The binder covers a mostly helical surface of its target, a DUF3368 domain-containing protein from unclassified Candidatus Bathyarchaeota. Nonpolar side chains lie there among lysines, arginines and a glutamate, beside a loop that carries a tyrosine. The binder is a 79-residue minibinder. Every structure and outcome here is computed, and none is measured.

Target sequence: MKPLIFNATPLIYITKVGLGKVFEDLKNEKLTSPEVKREVVNEGKRKGVPDAIILEKMFQNNIFKVTDIRNRKFLASLLETRGLHITDAEVLAIARERDGIAVIDDEVARKTARIYGISYVGTPYILMRAVVQRLITKERAKQAINEMIFAGWRCSIESYAKIMEAIEKL

Starting binder: SDEEERRAAAFRAALLAYFVFAFGGGNFDPDDDNDDATREFRRAVSSFIPEDKAEFDRVAREFERRHGVPEAARRRRRQ

Folding the sequences together gives this model.
């Protein structure tokens, strides 16, 4: 089973909607980058967001492993990409090194993954996994999508329709 | 029954694996046996009876009609 490498967005929004336990119940190894951890824990605590404390505990309990990037030249190449954030670049570099699956939502990051042959899924996949494993109902998963959007998760009308129908069919 | 529950779980797993392709989920290759999505799909469908395959095809084709999907998803469905 390939490792999942999480960007900040899936960590933040799944935790914001109260579904952080889903991460514990996934069988995949769960990795992230140093910059992602800094963003979701250190910056989140500085801003006073409650999910930061929940995520910090998950890191302390080894639910996620912070993973160093060995191929610094590849990381540097990724950072030359216009519009690619440092956390996206680190997640993609780790996913390539570990033969894993990047969990990313940003279109620039996804386009970059396609160029380099890096496997990826979006945040909704985590919710769909939880439905298939009967950890949550499809109704709860649809509610979580709505709650994430309300909290600031970006989702086009077209993507929303596809996501909702996919969850309903599960 | 336990058999019905196992088949329903396999059906949901097969749909999830299909949706990975349908959302353009990365660079998963439906013809690559080492691809995670391909392996997960094949494991899930190993327990299909003909009725399960027919229902899967119906659901997948309707999804494709309503939303459009990458060719990789269509190829996965046909397998």
């Amino acid at each position: 089973m390939k490792p999942l490498i999480f960007n900040a967005t899936p960590l933040i929004y799944i935790t914001k909607v109260g579904l952080g336990k889903v991460f514990e119940d996934l069988k995949n190894e769960k990795l992230t980058s140093p910059e992602v951890k800094r963003e979701v824990v250190n910056e989140g605590k500085r801003k006073g967001v409650p999910d930061a404390i929940i995520l910090e505990k998950m890191f302390q309990n080894n639910i996620f492993k912070v993973t160093d990037i060995r191929n610094r030249k590849f990381l540097a190449s990724l950072l030359e990409t216009r519009g690619l954030h440092i956390t996206d670049a680190e997640v993609l570099a780790i996913a390539r090194e570990r033969d894993g699956i990047a969990v990313i939502d940003d279109e620039v990051a996804r386009k970059t993954a396609r160029i380099y042959g890096i496997s990826y899924v979006g945040t909704p996949y985590i919710l769909m996994r939880a439905v298939v494993q009967r950890l949550i109902t499809k109704e709860r998963a649809k509610q979580a999508i709505n709650e994430m959007i309300f909290a600031g998760w970006r989702c086009s009308i077209e993507s929303y329709a596809k996501i909702m129908e996919a969850i309903e069919k599960l | 029954s336990d058999e019905e529950e196992r088949r329903a779980a396999a059906f949901r797993a097969a749909l999830l694996a299909y949706f990975v392709f349908a959302f353009g989920g990365g660079n998963f290759d439906p013809d690559d046996d080492n691809d995670d999505a391909t392996r997960e799909f094949r494991r899930a469908v190993s327990s299909f009876i003909p009725e399960d395959k027919a229902e899967f095809d119906r659901v997948a084709r309707e999804f494709e009609r309503r939303h459009g999907v990458p060719e990789a998803a269509r190829r996965r469905r046909r397998q």

Each round mutates the baseline, the best design so far, and is judged against it.

Round 1. What does R12E do in the binder's first helix?

Result: Predicted binding is far weaker. Arg12 rests against target Val132 and Leu170, close to the like charge of Arg134. Glutamate might seem a better neighbour for that arginine, but the variant cannot be placed reliably on the target. Arginine's long nonpolar stem may matter more than the repulsion.

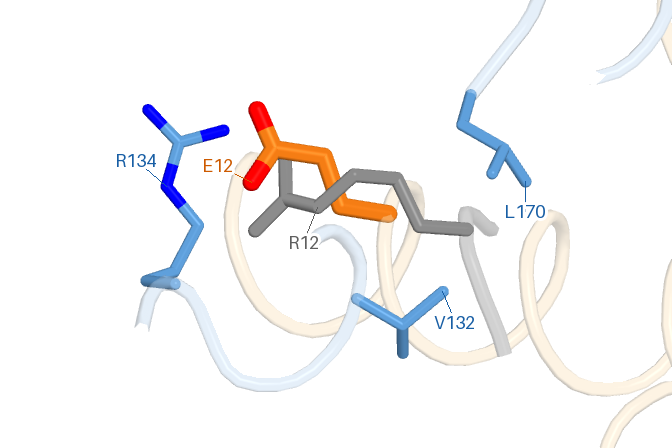
R12E overlaid on the earlier pose near target Val132, Arg134 and Leu170, with the old side chain gray, the new one orange and the target blue. Each close-up shows one of several predicted models, with close polar atoms joined by dashes; the description keeps to bonds found in a majority of the models.

Round 2. How does F63Y, in the third helix, fare?

Result: It is expected to hurt greatly. Phe63 lies against Lys162, Glu165 and Ala166 on a target helix. Tyrosine adds only a hydroxyl, which may lack room or a hydrogen-bond partner, though there is no dependable model of the complex to check.

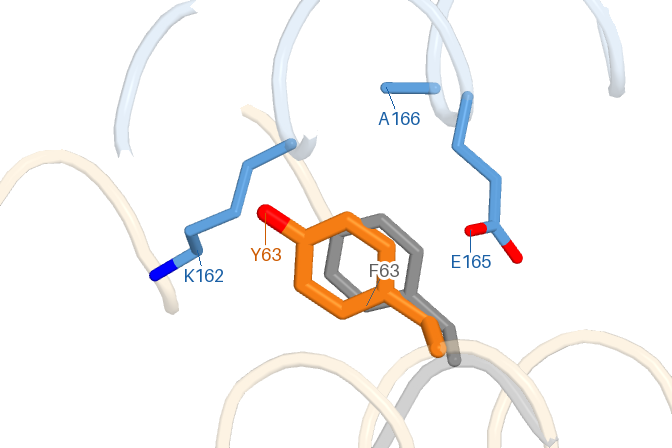
F63Y overlaid on the earlier pose, with target Lys162, Glu165 and Ala166.

Round 3. What follows from G26A, in the loop after the first helix, with K53R in the third helix?

Result: Predicted binding is stronger, and both mutations enter the baseline. Gly26 grazes target Tyr120, and alanine grazes Ser119 too, while position 53 makes no lasting contact either way. Elsewhere, binder Val20 meets target Val121 and the binder's Gly68 backbone hydrogen-bonds to Lys162, but binder Asn27 loses its bond to Ile118. Neither mutation can be credited alone.

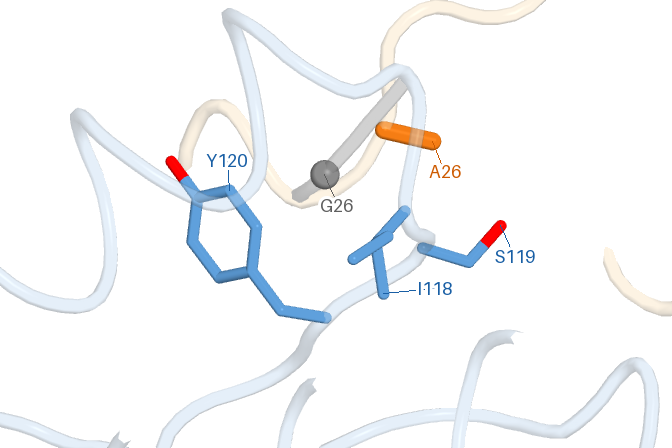
G26A beside target Ile118, Ser119 and Tyr120.

Round 4. What if A26G restores the glycine while R76L changes the fourth helix?

Result: The pair is expected to help and is carried forward. Neither new residue touches the target steadily, although binder Asn27 gains hydrogen bonds to the target backbone at Ala113 and Ile118. The baseline now differs from the start only by K53R and R76L, so direct contacts do not explain its advantage.

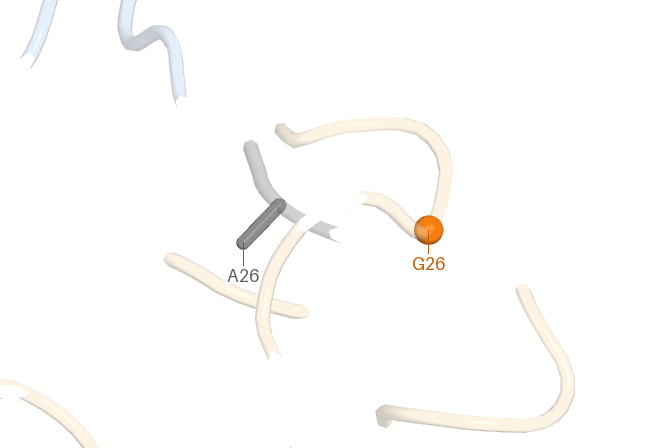
A26G, with the old binder overlaid on the new pose.

Round 5. What is the effect of F63Q?

Result: Predicted binding weakens, so Phe63 stays. Glutamine only brushes target Lys162 and Ala166, where the ring packs against both and against Glu165. Together with the tyrosine result, this suggests that the site prefers a wholly nonpolar ring.

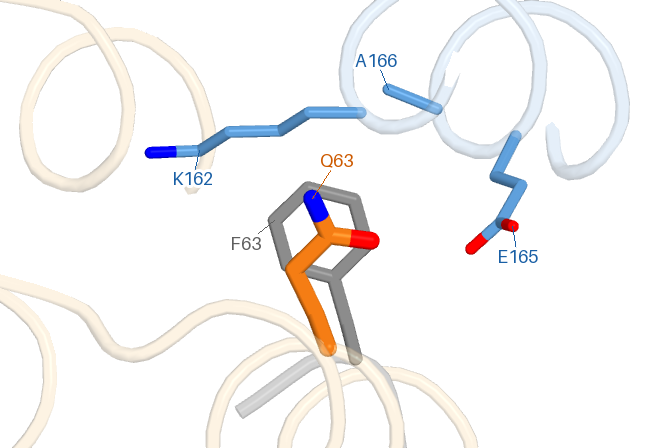
F63Q with target Lys162, Glu165 and Ala166.

Round 6. How does the design respond to F28S in the loop?

Result: Predicted binding is about the same, and the baseline stands. Serine gives up the ring's packing on target Ile101, Ser119, Tyr120 and Val121, while binder Val20 picks up Val121. A residue can evidently touch a broad patch without being essential.

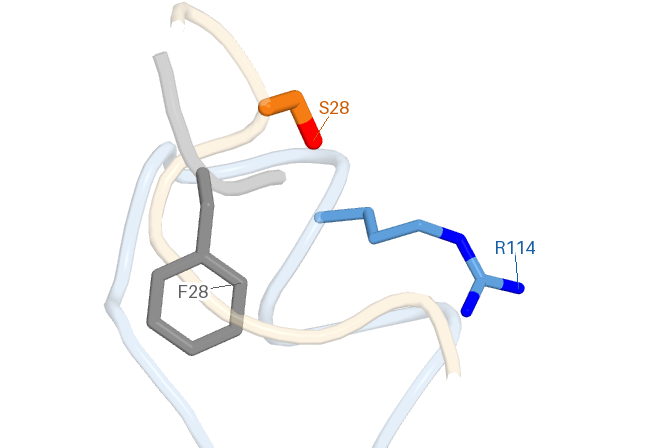
F28S near target Arg114, with the old binder overlaid on the new pose.

Round 7. What happens when R12V and F63R come together?

Result: They are expected to hurt severely, and no trustworthy pose emerges. Valine shortens the side chain that reaches target Val132 and Leu170, and arginine puts a positive charge where the ring meets target Lys162. Either could be responsible.

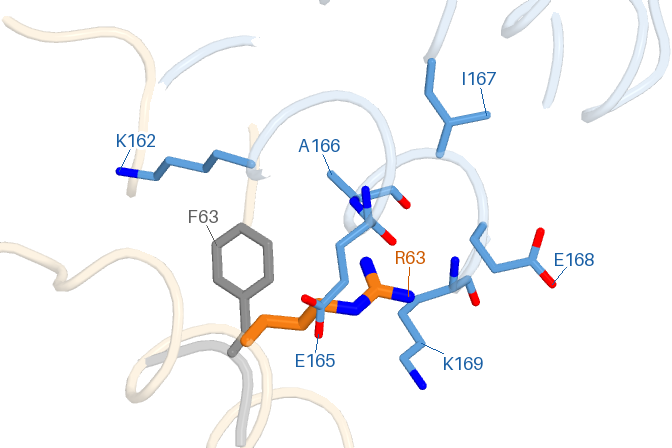
F63R overlaid on the earlier pose, near target Lys162, Glu165, Ala166 and Lys169.

Round 8. What does V59W do in the third helix?

Result: Predicted binding strengthens, and Trp59 joins the baseline. Valine reaches only target Lys169, whereas tryptophan spans Glu165 as well, probably by laying its broad ring over their carbon stems. Binder Phe11 also meets Lys169. Hydrogen bonds shift too: the backbones of binder Phe23 and Gly25 gain bonds to target Arg110 and Tyr120, respectively, while binder Gly24 and Asn27 lose theirs.

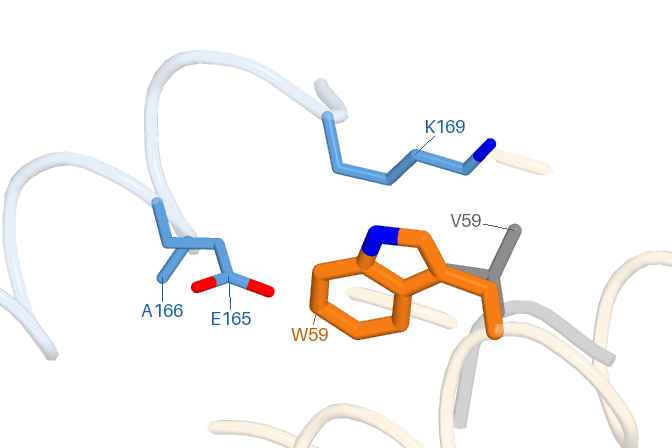
V59W with target Glu165, Ala166 and Lys169.

Round 9. What about E55D, one helical turn away?

Result: Predicted binding hardly changes, and Glu55 is retained. The shorter aspartate loses the salt bridge to target Lys169. Such pairs often contribute little when water competes for both charges, which may be the case here.

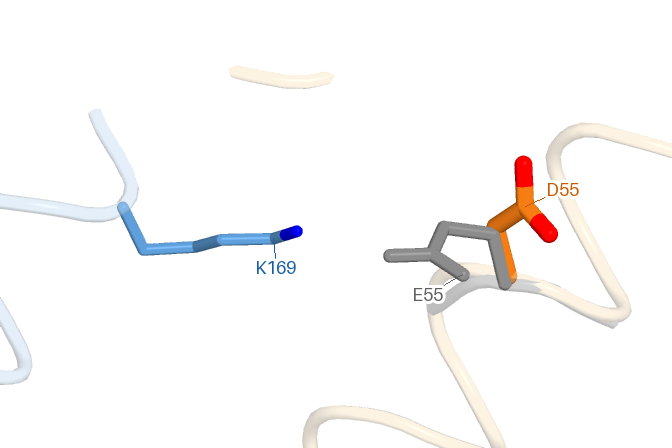
E55D and target Lys169.

Round 10. How does the loop mutation N27H fare?

Result: It is expected to make little difference and is not kept. Histidine rests on target Gly117 just as asparagine does, so this contact seems to accept either polar side chain.

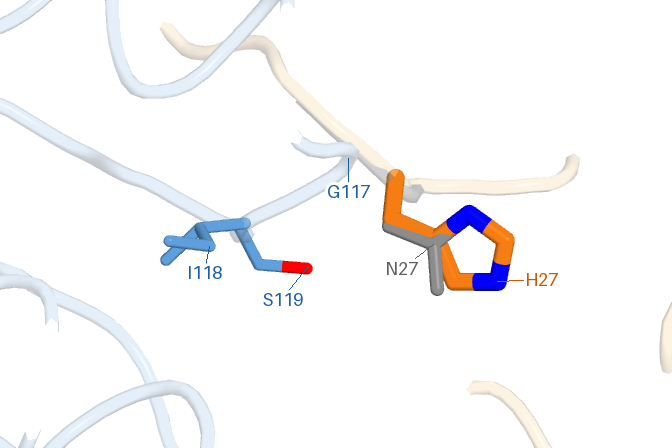
N27H beside target Gly117, Ile118 and Ser119.

Round 11. What comes of G24E and G26L in the same loop?

Result: Predicted binding is weaker. Where the glycines only skim the target, Glu24 forms a salt bridge with target Arg110, packs against Tyr120 and Val121, and hydrogen-bonds to the Gly122 backbone. Binder Leu26 reaches target Arg114. However, the backbone bonds from binder Phe23 and Gly25 disappear. Glycine allows bends that other residues resist, so the added contacts may come at the cost of loop shape.

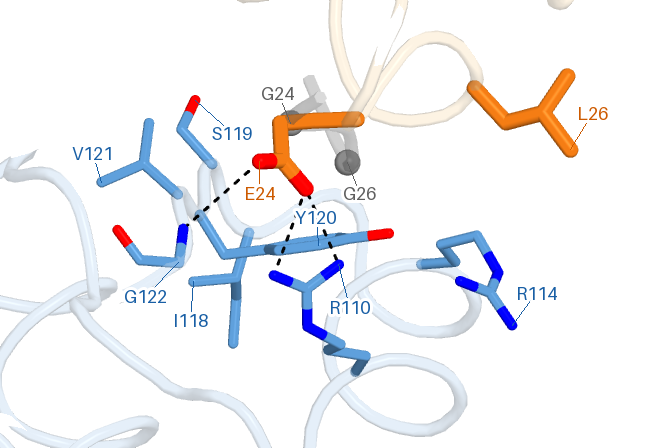
G24E and G26L among target Arg110, Arg114, Tyr120, Val121 and Gly122.

Round 12. What do R12M and G26Y do together?

Result: This combination is expected to hurt. Met12 keeps the contacts with target Val132 and Leu170, adds Val131 and removes the like charge near Arg134. Tyr26 merely grazes target Tyr120, while binder Phe28 leaves Tyr120 and Val121, and binder Phe23 loses its bond to Arg110. A disturbed loop is a plausible cause, but the two effects cannot be separated.

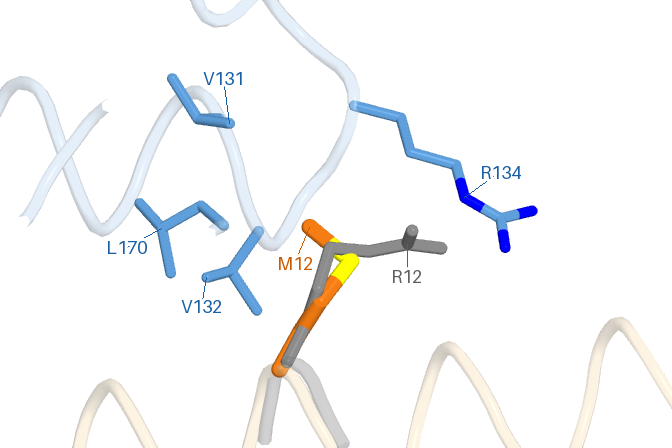
R12M with target Val131, Val132, Arg134 and Leu170.

Round 13. How do the neighbouring mutations G25L and G26I fare?

Result: Modelled binding is weaker than the baseline's. Leu25 lies against target Tyr120 and Val121, and Ile26 against target Arg114 and Tyr120. In exchange, the backbone bonds from binder positions 23 and 25 are lost, along with part of Phe28's packing. Again, added bulk seems to displace existing interactions.

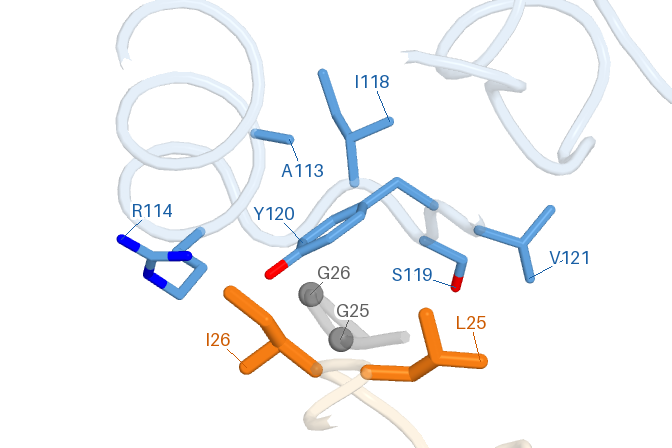
G25L and G26I near target Arg114, Tyr120 and Val121.

Round 14. What is the effect of P50K with W59T, both in the third helix?

Result: Predicted binding is much weaker, and the binder's placement becomes uncertain. Threonine is probably too small to replace tryptophan across target Glu165 and Lys169. Pro50 has no stable target contact but could help shape the binder, so the loss cannot be assigned to W59T alone.

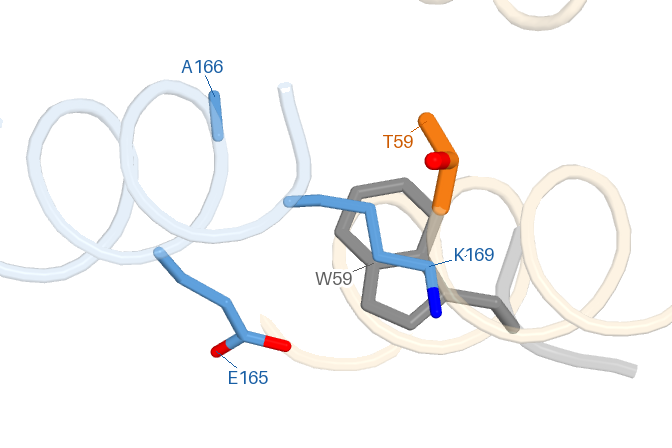
W59T overlaid on the earlier pose, with target Glu165, Ala166 and Lys169.

Round 15. What happens with G25W in the loop and D36Q in the second helix?

Result: Predicted binding stays roughly level, and neither is adopted. Gln36 keeps aspartate's hydrogen bond to the backbone of target Lys2. Trp25 trades glycine's backbone bond for packing on target Tyr120, Val121, Gly122, Pro124, Tyr125 and Met128. The bond to Arg110 goes, but binder Gly24 and Gly26 now bond to Tyr120, which may explain why this bulk is tolerated.

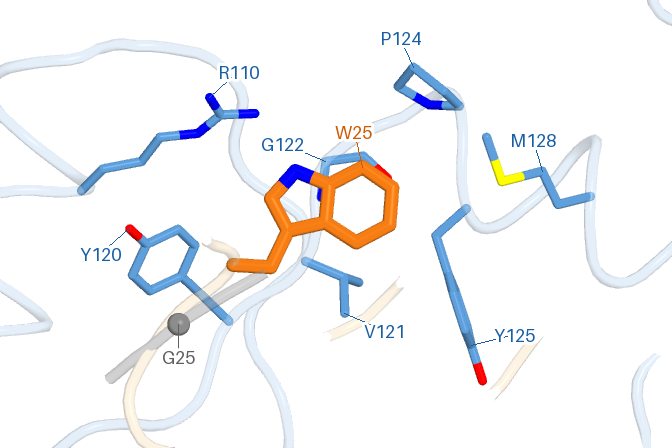
G25W among target Tyr120, Val121, Pro124, Tyr125 and Met128.

Round 16. What does F23W, in the first helix, do alongside W59T?

Result: Weaker binding is predicted. Trp23 keeps phenylalanine's packing on target Met128, Lys162, Ile163 and Ala166 and adds Pro124, but loses the backbone bond to Arg110. Thr59 still touches target Lys169 but not Glu165, and binder Phe11 leaves Lys169. This undoes contacts gained with V59W, although F23W may share in the loss.

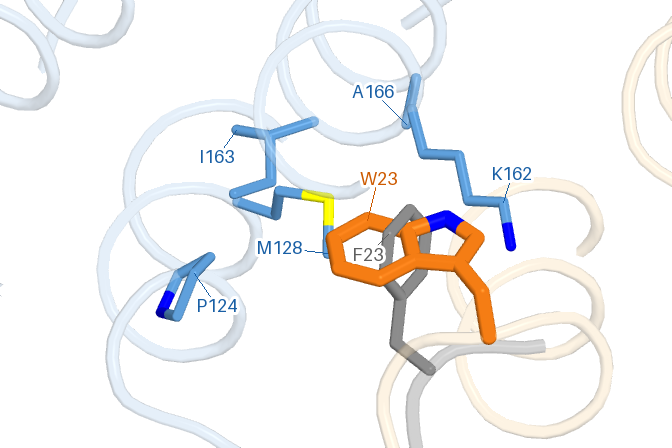
F23W with target Pro124, Met128, Lys162, Ile163 and Ala166.

The best design overall is the baseline from round 8, which carries K53R, V59W and R76L. Its predicted binding is far stronger than the starting design's, and its interface is modelled with confidence.

Final binder: SDEEERRAAAFRAALLAYFVFAFGGGNFDPDDDNDDATREFRRAVSSFIPEDRAEFDRWAREFERRHGVPEAARRLRRQ

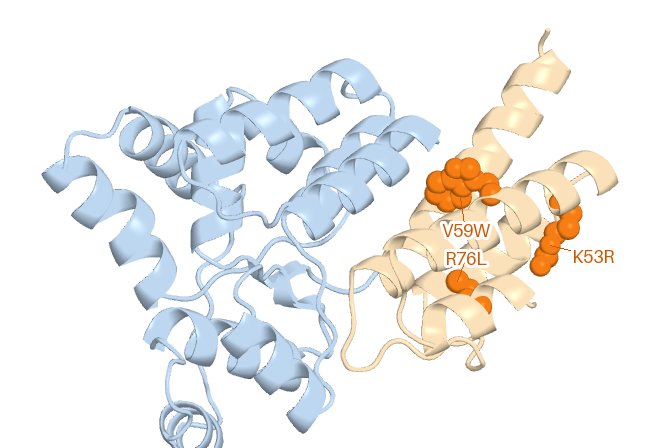
The final complex, with the target pale blue, the binder pale orange and side chains that differ from the start shown as orange spheres.

Against this target, the predictions favor aromatic side chains along the target helix from Lys162 to Lys169: tryptophan at binder position 59 and phenylalanine at 63. The binder's first helix supplies a nonpolar face of Leu15, Leu16, Phe19, Val20 and Phe23, which covers target Tyr125, Met128, Val132, Ala166 and Leu170, though none of these binder residues is mutated alone. Arginine remains the best-supported choice at binder position 12. In the loop, the predictions favor glycines at 24 and 26 and a backbone able to hydrogen-bond with target Tyr120. Binder positions 27, 28 and 55 each tolerate the replacement tried.

The changes to avoid, on these predictions, are glutamate at 12 and polar groups at 63, even one hydroxyl. Threonine at 59 and bulky residues at 24 or 26 also look unfavorable, though they appear only in paired mutations.